Engineer: This site asks for two kinds of chemistry at once. Exposed strands present greasy and aromatic side chains, while arginines crowd one edge beside a glycine-containing loop. A binder has to bury the first and answer the charge of the second. The target is a MaoC-like domain-containing protein from Myxococcia, and the binder is a 68-residue minibinder.
Target sequence: MPTPTAERAAATAAPEVTDPTQHAAVGALEPAFVEDALYLPEALLFDEILAVDVASQRVRVRMPTHADLPLTNLQRDVPPKHPRHVSGGLMVHLTGMVAFVHFYYVLGLRIGDGWSGFGVRIHGARYPRLTTIGPPLELECEATRVRRLGGKLVIRYAFRFYQNDELVYEGDQTAMWVQEQA
Starting binder: DDSLDIDPDNADEEDMENALTLLAFLKARGDDERAEKFMKVFRELFPDEDADEALEDYINNYFFLEKW

Predicted starting complex, target first:
């Protein structure tokens, strides 16, 4: 059973929840969150916040899988050799999208305030299992070290993506969040 | 901000890698002035390193710039 207490969202948090196991961001994506992203809503690919845990610096989201996913929609379906699947390249894109959830709800920062993010190093990536079409993914992002250097955030992220409670992707990456003056 | 926020008496290898990440980022963005400023700070923090070689190795082997 996951940790029953969800952490509050950062400085712009919604009102305090009445159930201590529920973070205010949990549920369908808030319009303000979607509008703050630098990508069009279709590129987020996840549709639900499952958990925000400020104390542990972890977020978790749900992503449906379907034949129309980017790159999946261009695959020939030739089982067993080549069934339709969630592309490995899409997993790297998803690391940036789920890290934005951490940026928005845990760090309490906004792209609209001049922030933007960069992936800057992949320390490791593993694809333990083929990711099939049908069952949804749960995407977890954890900031394992947060540092401020030269006015910028340098963050080590651990990514763990699951399908049917089995690990399908694991990443260990460094990212930067920077605030630009116009 | 002019600070690396690194304790010179307790700096570890991850502190050095984070400093190299900042330097690589500044160079990739064309901010050579701030890159040189922080390079001077880096040399003071890690005097036993060949800073130019360490940064070049980091850029060539680990760093990339991917806009999110």
């Amino acid at each position: 059973m996951p940790t029953p207490t969800a952490e509050r969202a950062a400085a712009t948090a919604a009102p305090e929840v009445t159930d201590p196991t529920q973070h205010a961001a949990v549920g369908a994506l808030e319009p303000a969150f979607v509008e703050d992203a630098l990508y069009l809503p279709e590129a987020l690919l996840f549709d639900e916040i499952l958990a925000v845990d400020v104390a542990s610096q972890r977020v978790r989201v749900r992503m449906p899988t379907h034949a129309d996913l980017p790159l999946t929609n261009l695959q020939r379906d030739v089982p067993p050799k080549h069934p339709r699947h969630v592309s490995g390249g899409l997993m790297v894109h998803l690391t940036g999208m789920v890290a934005f959830v951490h940026f928005y709800y845990v760090l309490g920062l906004r792209i609209g305030d001049g922030w933007s993010g960069f992936g800057v190093r992949i320390h490791g990536a593993r694809y333990p299992r083929l990711t099939t079409i049908g069952p949804p993914l749960e995407l977890e992002c954890e900031a394992t070290r947060v540092r401020r250097l030269g006015g910028k955030l340098v963050i080590r992220y651990a990514f763990r993506f699951y399908q049917n409670d089995e690990l399908v992707y694991e990443g260990d990456q460094t990212a930067m969040w920077v605030q630009e003056q116009a | 901000d002019d600070s690396l926020d690194i304790d010179p008496d307790n700096a570890d290898e991850e502190d050095m890698e984070n400093a190299l990440t900042l330097l690589a980022f500044l160079k990739a963005r064309g901010d050579d002035e701030r890159a040189e400023k922080f390079m001077k700070v880096f040399r003071e923090l890690f005097p036993d390193e060949d800073a130019d070689e360490a940064l070049e190795d980091y850029i060539n082997n680990y760093f990339f710039l991917e806009k999110w």

Analyst: Keep in mind that both the interfaces and the binding effects here come from computation: models built the complexes, and predictions ranked them. Nothing was measured.

Engineer: The first candidate is W68I. In the binder's C-terminal loop, W68 packs against the target's G96, A99, G117, F118, G119, Y157, A175 and W177, and pairs backbone to backbone with G117. Would W68I help or hurt the interaction with the target?

Analyst: Hurt, according to the prediction, so the starting binder remains the working design. I68 keeps the backbone pairing and still touches G96, G117, F118 and W177, but loses the other four. Isoleucine is smaller and not aromatic, so it probably fills less of this pocket.

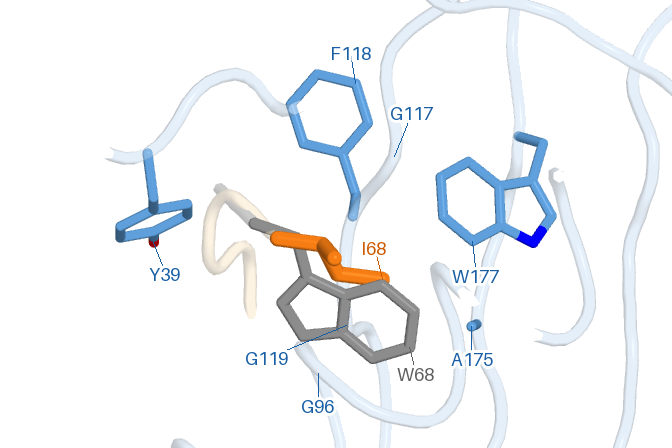
W68I in close-up, old side chain gray, new one orange, and target residues blue, including G96, F118, A175 and W177. In every panel, a dashed line is a polar contact in that particular model; the text goes by what most predictions agree on, which may be fewer bonds.

Engineer: Next is E14Q, on the binder's first helix. E14 lies against the target's R145 and forms a salt bridge with it. Would you keep the E14Q variant or drop it?

Analyst: Either way; predicted binding doesn't shift, and the working design stays as it was, with E14. Q14 still rests on R145 and replaces the salt bridge with a hydrogen bond. That bond may make up for the lost charge.

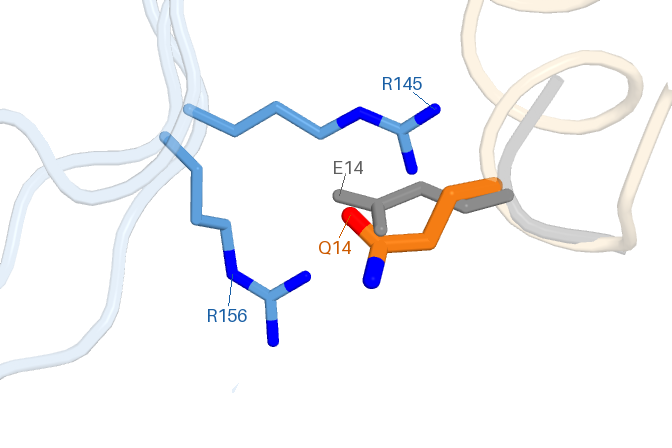
E14Q in close-up, with the target's R145 and R156.

Engineer: Now four mutations together: E14Q, F25Y, F64S and E66R. On helix 1, F25 packs against the target's F118, K152, M176 and V178. In the C-terminal loop, F64 covers G119, V120, R121 and I122 and pairs with V120 through the backbone, while E66 does the same with G119 and also packs on it. Does this set weaken the interaction between the binder and the target?

Analyst: No, the interaction is predicted to tighten, and all four mutations carry forward. Y25 keeps its packing and adds a hydrogen bond to E180. S64 gives up the packing, but its side chain hydrogen-bonds to the backbone of G119 and V120. R66 gains a hydrogen bond to Q173, and Q14 keeps only its packing on R145. The added polar contacts may help, but nothing here separates the four. All we know is that E14Q alone made no real difference.

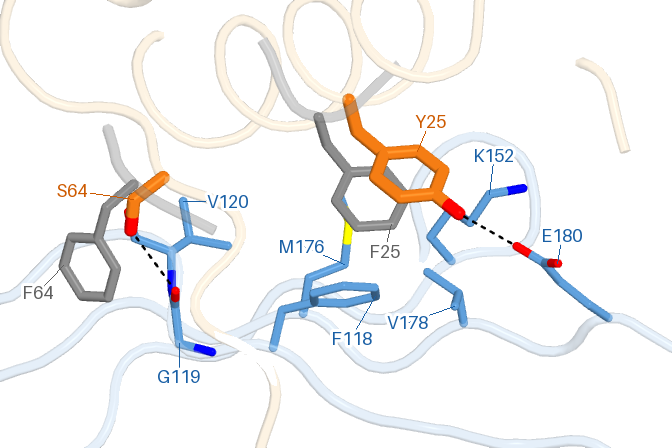
F25Y and F64S in close-up, with target residues including F118, V120, K152 and E180.

Engineer: On that new working design, the next candidate is L4F. L4 sits in the binder's N-terminal loop, against the target's L149. Does L4F improve complementarity at the interface with the target?

Analyst: Yes, binding is predicted to improve, and F4 joins the working design. F4 stays on L149, and neighboring S3 now touches R148. Phenylalanine is larger, so it may cover the leucine better, though the listed contacts change very little.

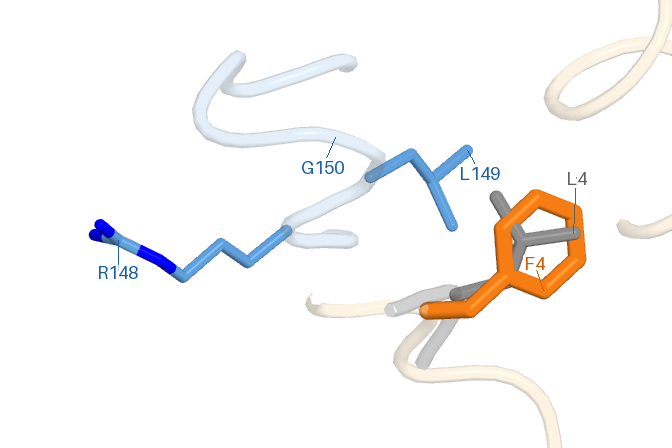
L4F in close-up, with the target's R148, L149 and G150.

Engineer: R66E puts an acid back at position 66. R66 pairs with the target's G119 through the backbone, packs on it, and hydrogen-bonds to Q173. Would the R66E variant bind the target better or worse than the working design?

Analyst: Neither; the two are predicted to be about the same, and R66 stays. E66 loses the bond to Q173, and S64 loses its side-chain bond to the G119 backbone. The backbone pairing and packing at G119 survive, which may be why the charge swap matters so little.

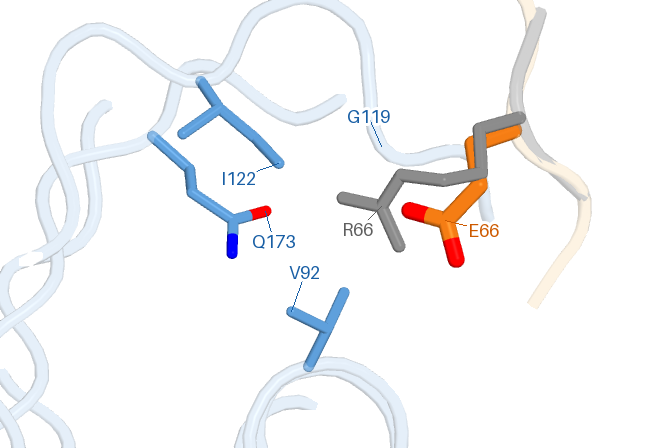
R66E in close-up, with the target's V92, G119, I122 and Q173.

Engineer: Another group: I6F, Y25W, F63M and R66P. I6 touches the target's L149 from the N-terminal loop, and Y25 packs on F118, K152, M176 and V178. F63, just after helix 3, sits on V120, and R66 holds G119 and Q173. What's the binding verdict on this set?

Analyst: Unfavorable: much weaker binding is predicted, so none of the four is kept. The model finds no placement it trusts, which leaves no new contacts to read. The fault could lie with any of the mutations or with their combination.

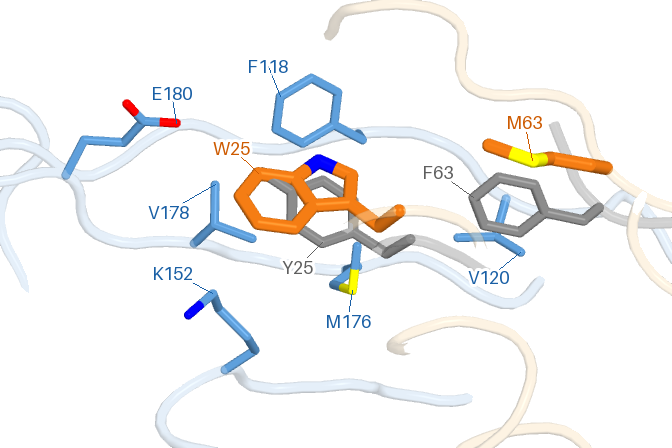
Y25W and F63M in close-up, with target residues including F118, V120, M176 and E180.

Engineer: K67P is a single mutation in the C-terminal loop. K67 hydrogen-bonds to the target's S116 and packs on F118. Would K67P help or hurt the interaction with the target?

Analyst: Hurt, the prediction says, and K67 stays. P67 still touches F118 but loses S116, as its side chain has no polar group to replace the lysine's. Contacts nearby go too: Y25 with F118, S64 with the G119 backbone, and R66 with Q173. A new hydrogen bond from the backbone of W68 to Y39 doesn't appear to compensate.

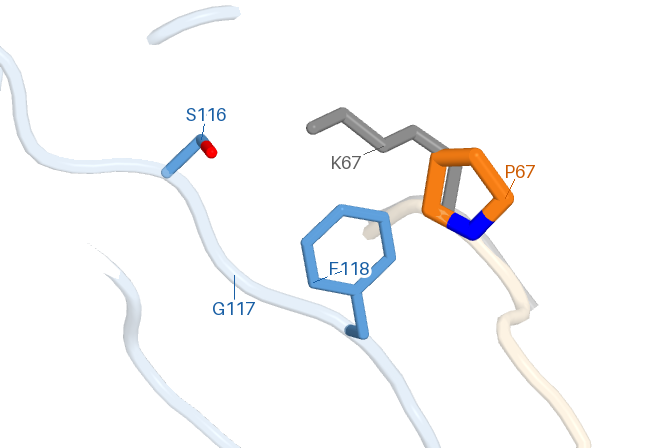
K67P in close-up, with the target's S116, G117 and F118.

Engineer: Back on helix 1, N18Q lengthens a side chain that packs on the target's V154. Would you keep the N18Q variant or drop it?

Analyst: Either way; no shift in binding is predicted, and the working design keeps N18. Q18 reaches further, hydrogen-bonding to the backbone of R145 and V154 and touching R147. Meanwhile E17 trades its salt bridge with R121 for contacts with T174, S3 leaves R148, and L22 leaves G150. The gains and losses may simply cancel.

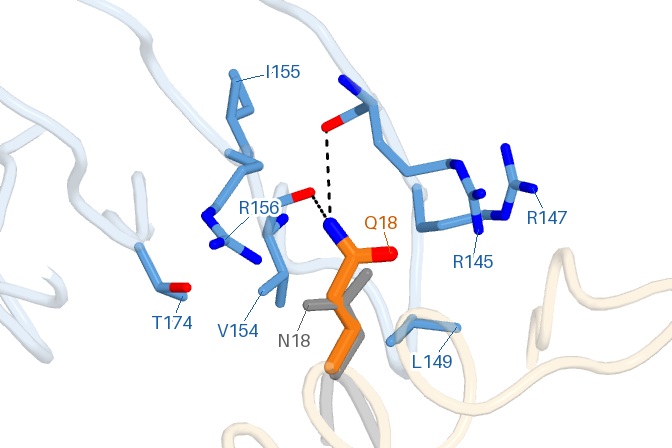
N18Q in close-up, with target residues including R145, R147, V154 and T174.

Engineer: Y62K is on helix 3, where Y62 lies against the target's R121. Does Y62K weaken the interaction between the binder and the target?

Analyst: Yes, by a wide margin in the prediction, so Y62 stays. The model no longer settles on a reliable interface. A likely factor is that lysine replaces an aromatic ring with a positive charge, next to an arginine that would repel it.

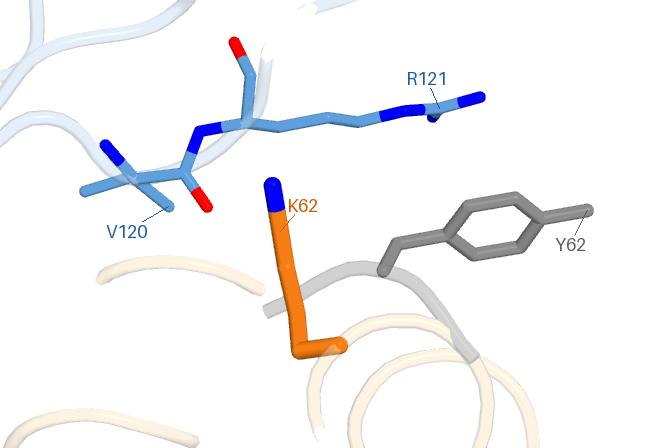
Y62K laid onto the earlier design's pose, with the target's V120 and R121.

Engineer: R34Q removes a positive charge from helix 2. R34 hydrogen-bonds to the backbone of the target's G150 but sits close to K152, which has the same charge. Does R34Q improve complementarity at the interface with the target?

Analyst: No, binding is predicted to be unchanged, and R34 stays. Q34 makes no lasting contact with the target. Losing the hydrogen bond may be offset by relief from the like charge at K152.

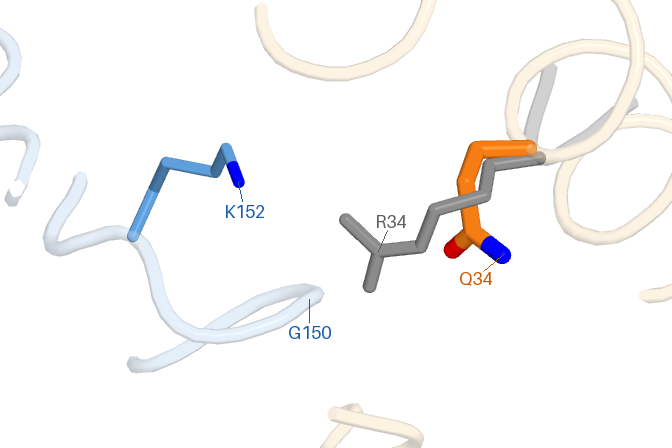
R34Q in close-up, with the target's G150 and K152.

Engineer: F63N tests position 63 alone. F63 packs on the target's V120. Would the F63N variant bind the target better or worse than the working design?

Analyst: Far worse, as predicted, and F63 is retained. Again there is no dependable pose. Asparagine is smaller and polar, so it is probably a poor partner for a greasy valine.

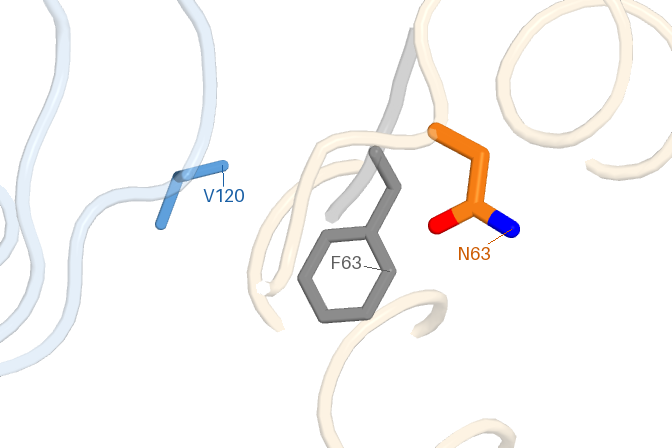
F63N in close-up, with the target's V120.

Engineer: The next candidate combines N18G, F38I, F63L and L65G. In the working design, N18 touches the target's V154, F38 on helix 2 touches G150, F63 touches V120, and L65 touches F118. What's the binding verdict?

Analyst: Unfavorable: far weaker binding is predicted, and all four are dropped. The interface can't be modelled with confidence. Three of the mutations shrink side chains that touch the target, which may cost packing, but the result can't be pinned on any one position.

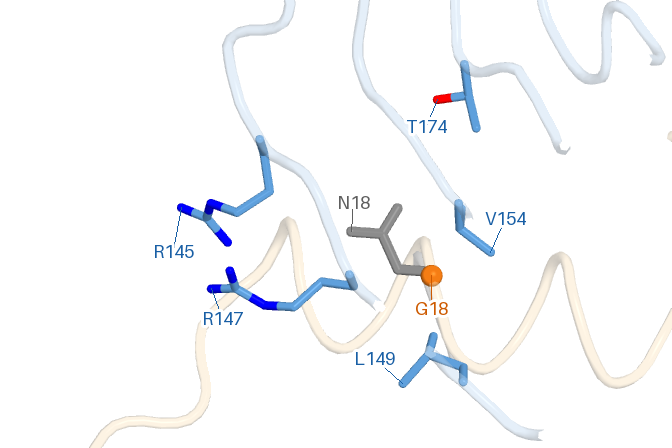
N18G laid onto the earlier design's pose, with target residues including R145, L149 and V154.

Engineer: Then L22Y, F63Y, L65V and K67E. L22 on helix 1 packs on the target's L149 and G150, F63 on V120, and L65 on F118, while K67 bonds to S116 and also rests on F118. Would this set help or hurt the interaction with the target?

Analyst: Hurt, and severely, by the prediction; the working design is unchanged. No trustworthy pose emerges, so there are no contacts to explain the drop. F63Y keeps an aromatic ring at 63, but in this company its own effect stays hidden.

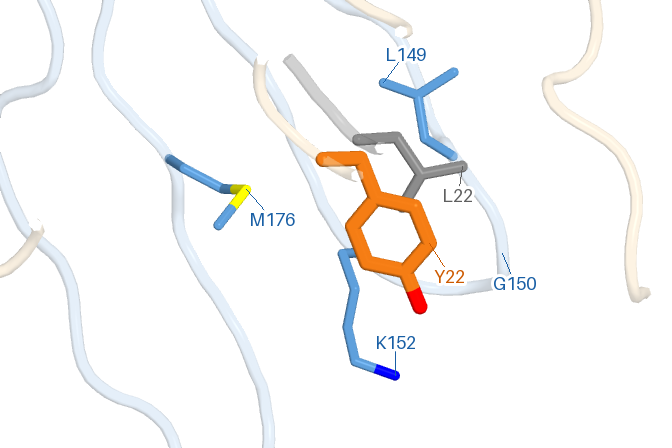
L22Y in close-up, with the target's L149, G150, K152 and M176.

Engineer: A19L enlarges a helix 1 residue that only grazes the target's L149. Would you keep the A19L variant or drop it?

Analyst: Keep it; binding is predicted to improve, and L19 enters the working design. Oddly, L19 itself still only grazes L149. The gains lie in the N-terminal loop: the side chains of S3 and D5 hydrogen-bond to the backbone of G150 and R148, and D5 also touches R147. L22 loses G150. How the larger side chain would produce this isn't clear from the contacts.

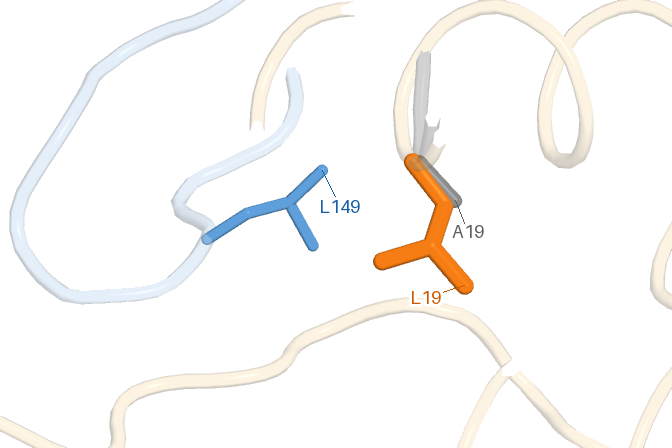
A19L in close-up, the old binder laid onto the new pose, with the target's L149.

Engineer: D1H changes the binder's first residue, which packs on the target's G150 and G151. Does D1H weaken the interaction between the binder and the target?

Analyst: Yes, strongly, in the prediction, so D1 stays. H1 pairs with G151 through the backbone, while S3 loses its side-chain bond to the G150 backbone. Those changes look too small for so large a drop. Losing a negative charge near the target's arginines may contribute.

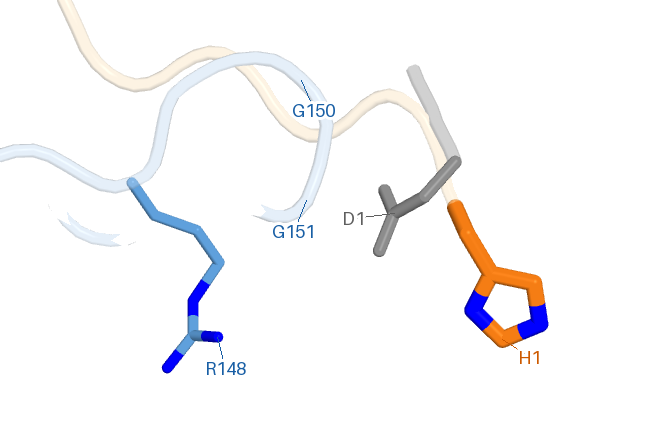
D1H in close-up, with the target's R148, G150 and G151.

Engineer: One more group: D12L, D15S, R34A and R66F. D12, just before helix 1, forms a salt bridge with the target's R145, and D15 bridges R145 and R147. R34 bonds to the G150 backbone near K152, and R66 holds G119 and Q173. Does this set improve complementarity at the interface with the target?

Analyst: No, binding is predicted to be far worse, and the working design stands. The model gives no usable interface. Removing two acids that face arginines is a plausible cause, but the other two mutations came along, so it remains a suspicion.

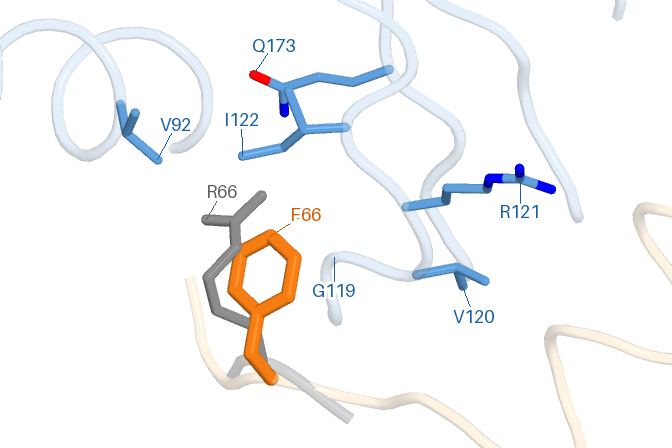
R66F in close-up, with target residues including G119, V120, I122 and Q173.

Engineer: W68I returns, this time on the current working design, where W68 has the same broad set of target contacts as at the start. Would the W68I variant bind the target better or worse than the working design?

Analyst: Far worse, by prediction, and W68 stays. This time the model can't place the binder reliably at all. The earlier inference still fits: isoleucine is too small to replace the tryptophan's broad aromatic surface.

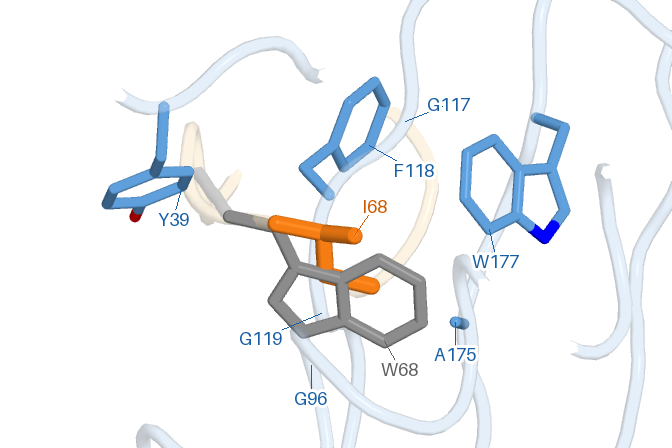
W68I on the later design in close-up, with target residues including Y39, G96, F118 and W177.

Engineer: So which design comes out on top?

Analyst: The A19L candidate, which carries L4F, E14Q, A19L, F25Y, F64S and E66R. It is predicted to bind far better than the starting binder, with a confidently modelled interface.
Final binder: DDSFDIDPDNADEQDMENLLTLLAYLKARGDDERAEKFMKVFRELFPDEDADEALEDYINNYFSLRKW

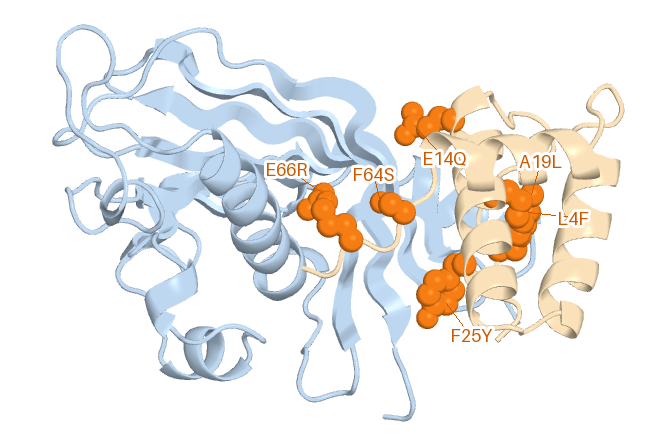
The whole final complex, target pale blue and binder pale orange, with the side chains that differ from the start as orange spheres.

Engineer: What does this target want from a binder?

Analyst: The predictions favor a large aromatic anchor at W68, over the target's F118 and W177; isoleucine loses ground there both times. They also favor an aromatic at Y62 against R121, where lysine does badly, and a greasy residue at F63 against V120, where asparagine does. Methionine, leucine and tyrosine at 63 appear only within failing groups, so they remain open.

At the N-terminal loop, phenylalanine at position 4 suits L149, and D1 is better left acidic than changed to histidine. D12 and D15 fit the arginine edge by charge, though they were only tested alongside other mutations. Not every acid there is essential, since E14Q alone costs nothing. Leucine at 19 is favored, for reasons the contacts don't show.

K67 is worth keeping for its bond to S116, and proline is best avoided there. Positions 18, 34 and 66 tolerate the single swaps N18Q, R34Q and R66E, so they offer some freedom. Y25 and S64 belong to a group that improves the prediction, but their separate shares are unknown.